# Antibody mutations against a wheat ubiquitinyl hydrolase

The target is ubiquitinyl hydrolase 1 from Triticum.

Target sequence: MFIIFLQINLQQGIHNTNEINKKFEHKNRLDKKDLVMLPVLDCDNVNNREGGRHYWVFNINLRDGRFEVLDSNRKLEDVDLMDTASTIVGAVCQLWRKHYPKQSIEHFQIIDIDVPKQISK

Starting antibody Fv, with each chain numbered sequentially: VH: QVQLVQSGAEVKKPGASVKVSCKASGYYFTIGAIHWVRQAPGQGLEWMGRIILIFNHAKYAPRLQDRVTMTRDTSTSTVYMELSSLRSEDTAVYYCARQLVSTIDYWGQGTTVTVSS VL: DVVMTQSPLSLPVTLGQPASISCKSSQSLQLYEDYSLLNWFQQRPGQSPRRLIYEASNRDSGVPDRFSGSGSGTDFTLKISRVEAEDVGVYYCMQNIKGPYTFGQGTRLEIK

A model of the two together, with the target as the first chain:
Amino acid sequence: MFIIFLQINLQQGIHNTNEINKKFEHKNRLDKKDLVMLPVLDCDNVNNREGGRHYWVFNINLRDGRFEVLDSNRKLEDVDLMDTASTIVGAVCQLWRKHYPKQSIEHFQIIDIDVPKQISK
Amino acid sequence: QVQLVQSGAEVKKPGASVKVSCKASGYYFTIGAIHWVRQAPGQGLEWMGRIILIFNHAKYAPRLQDRVTMTRDTSTSTVYMELSSLRSEDTAVYYCARQLVSTIDYWGQGTTVTVSS
Amino acid sequence: DVVMTQSPLSLPVTLGQPASISCKSSQSLQLYEDYSLLNWFQQRPGQSPRRLIYEASNRDSGVPDRFSGSGSGTDFTLKISRVEAEDVGVYYCMQNIKGPYTFGQGTRLEIK
């Protein structure tokens, strides 16, 4: 399992910074992992830094050949989750093509994974 | 080699509908979105909407949302744009265009739609 | 809607000379401090548009280095350092920060 932080750029489609490229560089051998986890901090409005905060997880599941969305509050029928997930898929696929051209992930399907709903303290 | 190949030119009467196809190849069809943009003769570019392919979910320009429908067929890697209740002002070249990440990066060859009596 | 205004609308240029096209938006195109969701397209006569610049300043693959983009906020510029005959066409800016996405009116570049 490999965890990539900095997904706020990816959820906005930004994939070409030096920092993001370092996370995907071939020396990190993401192509040899079973699972690459991207914790995502979601905001209700891209221009609202005080917007609602909700964590969910985007996975590159290399063992099973799929993208996975793990959100305790939403499913992939939610339009905002669709938009963010699609943007992350696009950004990740471009980074993967650049750094791991021998092992494409562009054919991966995307599913949501049922997770327990937590009750706020 | 990314390619977006559109269906051929169409001539329609006012009040009819038109359905333009856009077949994608050279990449995995279900990633990203397909946008539709039109260009009236001698005019600029007008965004019509987009379909997010992995979710089969479309979003339309408000001016057109009551007349435009975008759909996909994953088995043929094809997106369709249907515009109903055609008017002479809908005469244009209609482009499909791919967005993989942040913006449109590849355009189809265009489909001329002529609306005349 | 975000209104995109290009100037000039017609740009005759002598071969080998620089060209500059302005694009102004009615609203900020900034995403965070560092990213502008402003794109430039070239449409050669009889052809589909082609992306030149994305995110204000990033040159697309295969685009000659004589093309450069700059600007932020609401004011953006496309520059061609030395115009060549193949650069004839119409240039459009486009914003993709807020739907509906909108284009500038286009700038027709011609060799005089």

All structures and binding changes here are computed rather than measured, and reflect how a structure prediction model judges each variant's interface.

## Light CDR-L3 and CDR-L1

Problem: The first candidate changes light Gly99 to Tyr in CDR-L3, where the glycine has no stable contact with the target. Would this strengthen the antibody's grip?

Solution: Yes, predicted binding strengthens, and this candidate becomes the working design. The tyrosine grazes target Asp83. Elsewhere, light Tyr35 gains contact with target Gln12, while heavy Ile31 loses target Val89. The larger side chain may span a gap that glycine leaves open, though so faint a contact may not explain the whole gain.

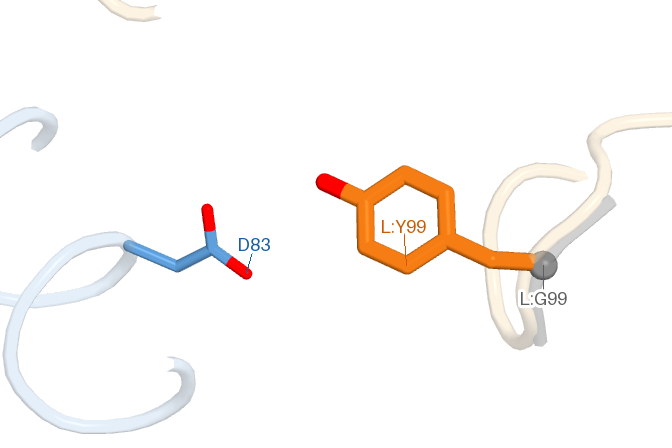
Light Gly99 to Tyr beside target Asp83, with the old binder laid onto the new pose, the old side chain gray, the new one orange and target residues blue. These views use one predicted model apiece and draw its polar contacts as dashes; the description keeps to bonds found in a majority of the models.

Problem: Light Tyr32, in CDR-L1, rests against target Asn9. Does mutating Tyr32 to Glu reduce the antibody's hold?

Solution: Yes, the predicted hold is greatly reduced, so Tyr32 stays. The model cannot place this candidate reliably, leaving no new contacts to read. A flexible, charged side chain is probably a poor substitute for the ring's broad packing surface.

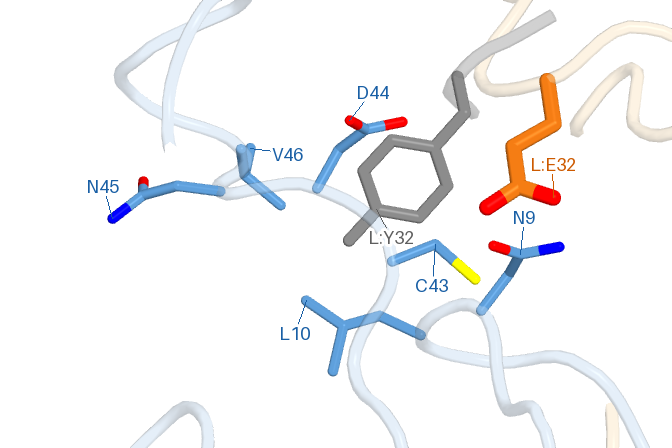
Light Tyr32 to Glu, overlaid on the earlier pose, with target Asn9, Leu10 and Cys43 through Val46.

Problem: Light Tyr35, in the same loop, lies against target Gln12. Is a candidate carrying Tyr35 to Thr a worse binder than the working design?

Solution: Yes, it is predicted to bind far worse and is set aside. Its placement is uncertain. Threonine keeps a hydroxyl group but may be too short to reach Gln12 as the ring does.

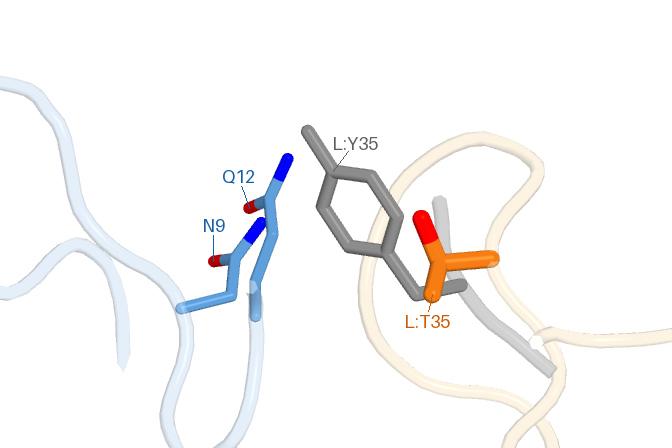
Light Tyr35 to Thr, overlaid on the earlier pose, with target Asn9 and Gln12.

## Heavy CDR-H1 and CDR-H2

Problem: Heavy Tyr28, in CDR-H1, meets Glu106 and His107 in a target loop. Does Tyr28 to His give a better, worse or equivalent binder?

Solution: A much worse binder is predicted, and the tyrosine is kept. No dependable pose emerges. Histidine is also aromatic, but its smaller, more polar ring may cover this loop less well.

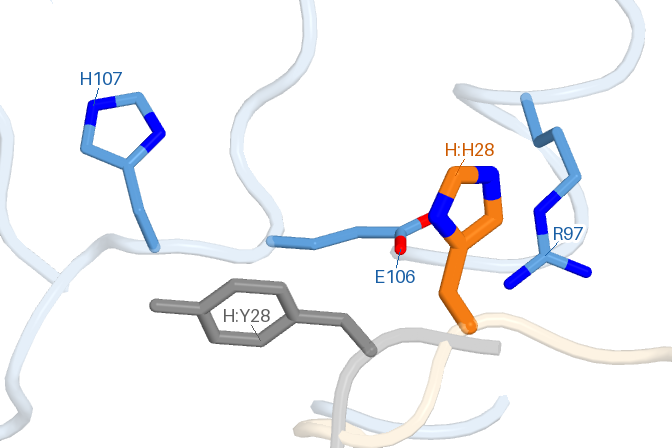
Heavy Tyr28 to His, with target Arg97, Glu106 and His107.

Problem: Heavy Phe55, in CDR-H2, nestles among target Leu76, Met82 and Ile110. What is Phe55 to Asn likely to do to binding?

Solution: It is expected to diminish binding sharply, so Phe55 remains. The model finds no convincing arrangement for the complex. These target residues form a hydrophobic patch, which a small polar amide presumably buries less effectively than a phenyl ring.

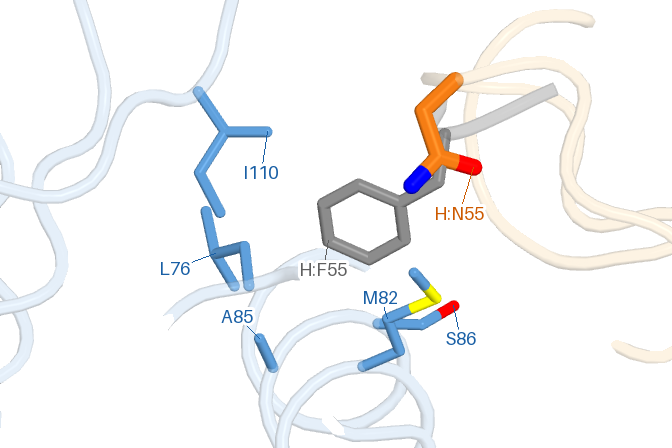
Heavy Phe55 to Asn, overlaid on the earlier pose, with target Leu76, Met82, Ala85, Ser86 and Ile110.

## The first CDR of each chain

Problem: This candidate changes light Tyr35 to Gly, removing the side chain that touches target Gln12. Would binding suffer?

Solution: Yes, modelled binding suffers, and the mutation is dropped. The pose is again unreliable. Both replacements suggest that the ring matters here, although the contacts do not explain why glycine costs less than threonine.

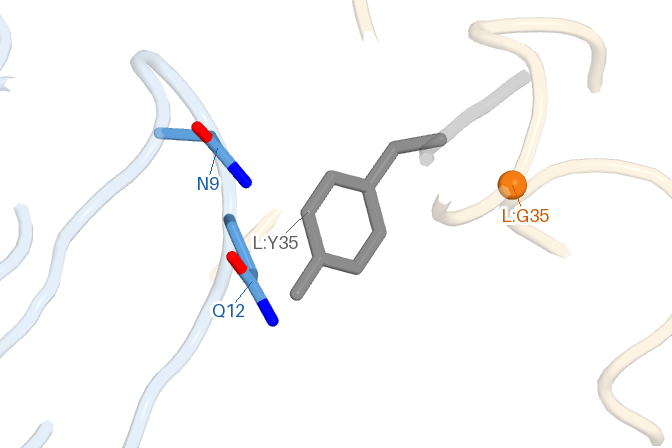
Light Tyr35 to Gly, overlaid on the earlier pose, with target Asn9 and Gln12.

Problem: Heavy Tyr27, in CDR-H1, makes no consistent contact with the target. Would Tyr27 to Glu strengthen the grip?

Solution: No, the predicted grip is far weaker, and the working design stands. There is no trustworthy pose, and no direct contact by the tyrosine to explain the loss. The ring may support the loop that presents heavy Tyr28, or the new negative charge may be unwelcome near target Glu106.

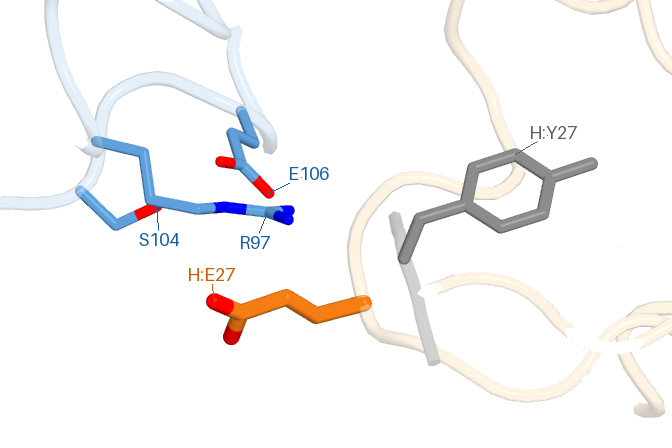
Heavy Tyr27 to Glu, overlaid on the earlier pose, with target Arg97, Ser104 and Glu106.

## Heavy CDR-H3 and the light-chain loops

Problem: Heavy Leu100, in CDR-H3, leans on Gln94 in a target helix. Does Leu100 to Asp loosen the hold?

Solution: Yes, the computed hold loosens, so leucine is retained. The candidate cannot be positioned with confidence. Glutamine has a polar tip, but its methylene groups offer packing surface, which may suit leucine better than a charged group that is costly to remove from water.

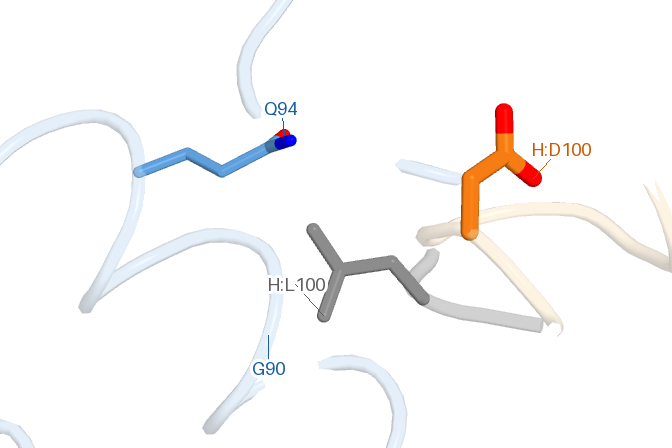
Heavy Leu100 to Asp, overlaid on the earlier pose, with target Gly90 and Gln94.

Problem: Light Asp60, in CDR-L2, has no lasting contact with the target. After Asp60 to Ala, does the antibody bind worse than the working design?

Solution: No, it is predicted to bind better, and Ala60 joins light Tyr99 in the working design. Alanine does not engage the target either, so contacts do not explain the gain. Removing a negative charge may help indirectly.

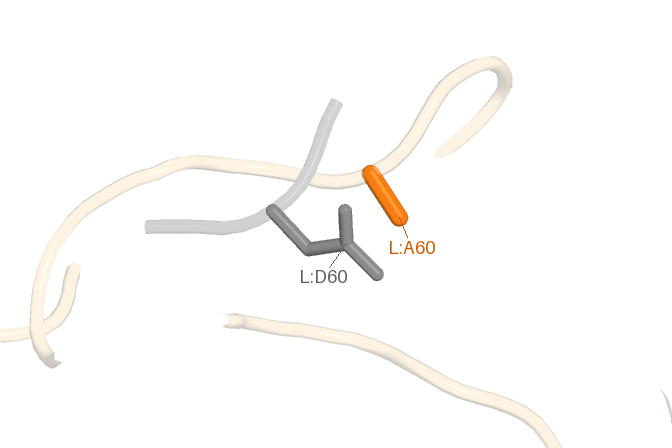
Light Asp60 to Ala, with no target residue close enough to draw.

Problem: In the updated working design, light Tyr32 sits against target Ile8 and Arg49. Is a candidate with Tyr32 to Asp better, worse or equivalent?

Solution: It is a far worse binder in the prediction and is discarded. Aspartate could in principle pair with Arg49, but no reliable pose supports that. As with glutamate, the likely cost is trading ring packing for a negative charge.

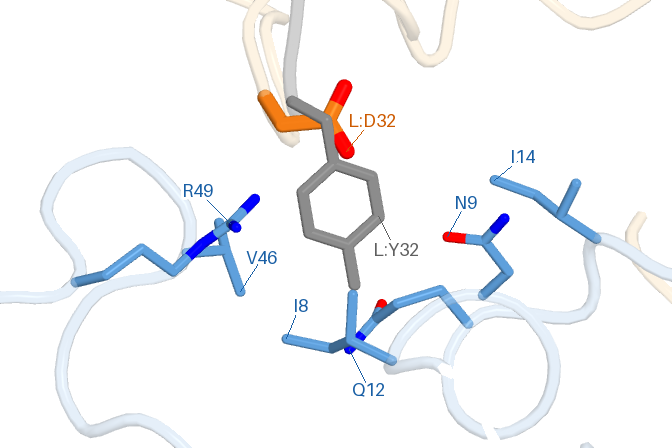
Light Tyr32 to Asp, overlaid on the earlier pose, with target Ile8, Asn9, Gln12, Ile14, Val46 and Arg49.

## Heavy CDR-H3 and light CDR-L2

Problem: Heavy Ser102, in CDR-H3, just brushes target Gln12 and Gly13. What is Ser102 to Lys likely to do to binding?

Solution: It is predicted to enhance binding, and Lys102 enters the working design. The lysine lies against Gln12, making a fuller contact. Its length probably supplies the reach, while its charged tip can remain in polar surroundings.

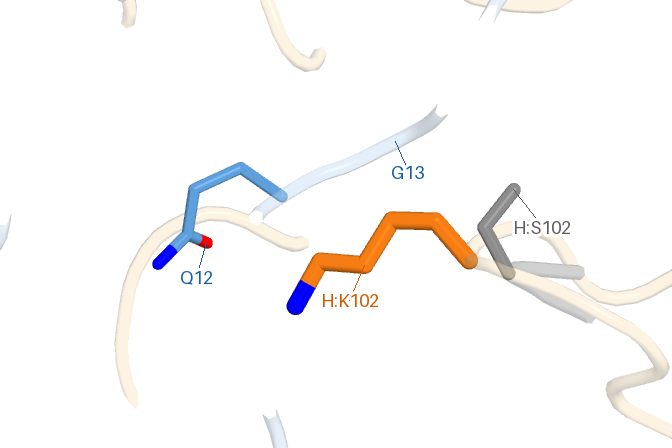
Heavy Ser102 to Lys, with target Gln12 and Gly13.

Problem: Light Asn58, in CDR-L2, forms no persistent contact with the target. If the mutation Asn58 to Thr is made, does binding suffer?

Solution: No, predicted binding holds roughly steady, and the working design keeps asparagine. Threonine also lacks a stable contact, which probably explains why swapping these small polar residues matters little.

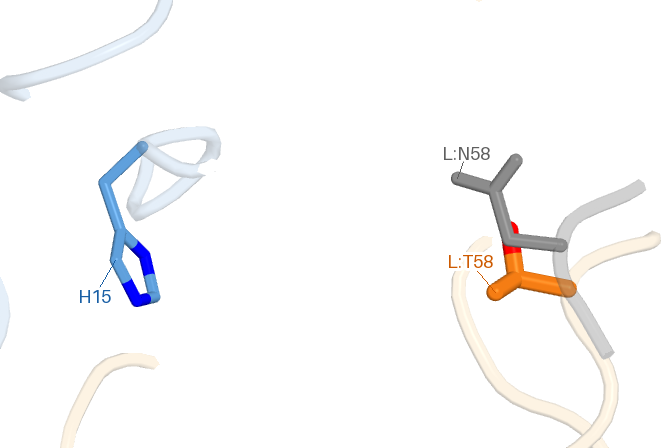
Light Asn58 to Thr, with target His15.

Problem: Heavy Lys102 now rests on target Gln12. Would Lys102 to Leu tighten the grip?

Solution: No, the modelled grip weakens greatly, so lysine stays. The candidate has no well-defined pose. Since even the smaller serine fares better, bulk alone seems insufficient, and a branched, nonpolar side chain may fit poorly beside the glutamine.

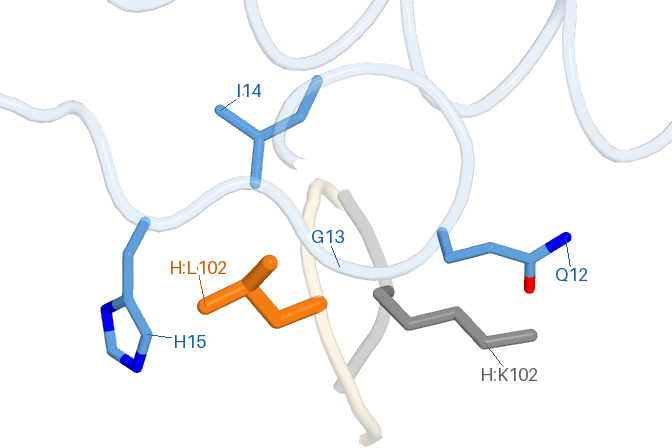
Heavy Lys102 to Leu, overlaid on the earlier pose, with target Gln12, Gly13, Ile14 and His15.

Problem: Light Asn58 still has no regular partner on the target. Does Asn58 to Ile reduce the hold?

Solution: No, the predicted hold is about the same, and the mutation is not carried forward. Isoleucine gains no stable contact. With polar and hydrophobic replacements both tolerated, this position appears to contribute little.

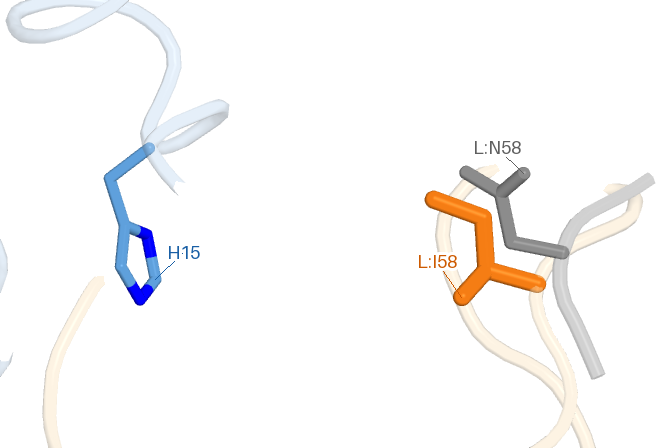
Light Asn58 to Ile, with target His15.

## The whole interface

The best design combines light Gly99 to Tyr, light Asp60 to Ala and heavy Ser102 to Lys. It is predicted to bind far better than the start, with moderate confidence in the modelled interface.

Final sequence: VH: QVQLVQSGAEVKKPGASVKVSCKASGYYFTIGAIHWVRQAPGQGLEWMGRIILIFNHAKYAPRLQDRVTMTRDTSTSTVYMELSSLRSEDTAVYYCARQLVKTIDYWGQGTTVTVSS VL: DVVMTQSPLSLPVTLGQPASISCKSSQSLQLYEDYSLLNWFQQRPGQSPRRLIYEASNRASGVPDRFSGSGSGTDFTLKISRVEAEDVGVYYCMQNIKYPYTFGQGTRLEIK

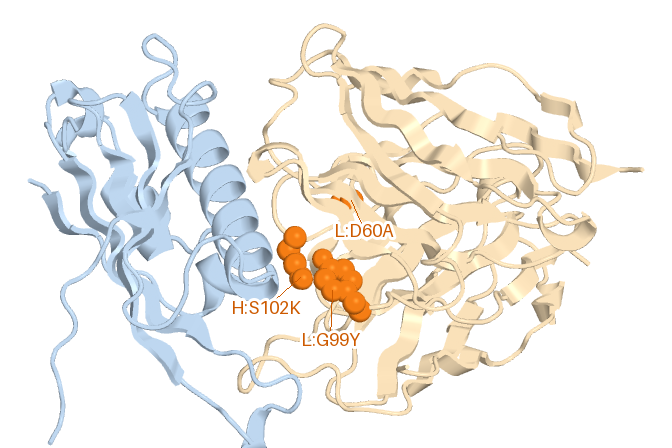
The final complex, with the target pale blue, the antibody pale orange and side chains that differ from the start as orange spheres.

On the heavy chain, the predictions favor large aromatic rings: Phe55 on the hydrophobic patch of target Leu76, Met82, Ala85 and Ile110, and Tyr28 against target Glu106 and His107. In CDR-H3 they favor nonpolar Leu100 at target Gln94 and long, polar-tipped Lys102 at target Gln12.

On the light chain, they favor Tyr32 against target Ile8, and Tyr99, which in the final model both touches and hydrogen-bonds to target Asp83. Heavy Arg50 forms a salt bridge with that same aspartate, and heavy Ile31, Ile52, Ile54, His57 and Val101 add packing, though no candidate tests these positions.

The predictions also favor heavy Tyr27, light Tyr35 and light Ala60, although none has a steady target contact in the final model, while light position 58 tolerates both replacements tried. They argue against shrinking the interface aromatics, placing acidic residues at light 32, heavy 27 or heavy 100, and putting leucine at heavy 102.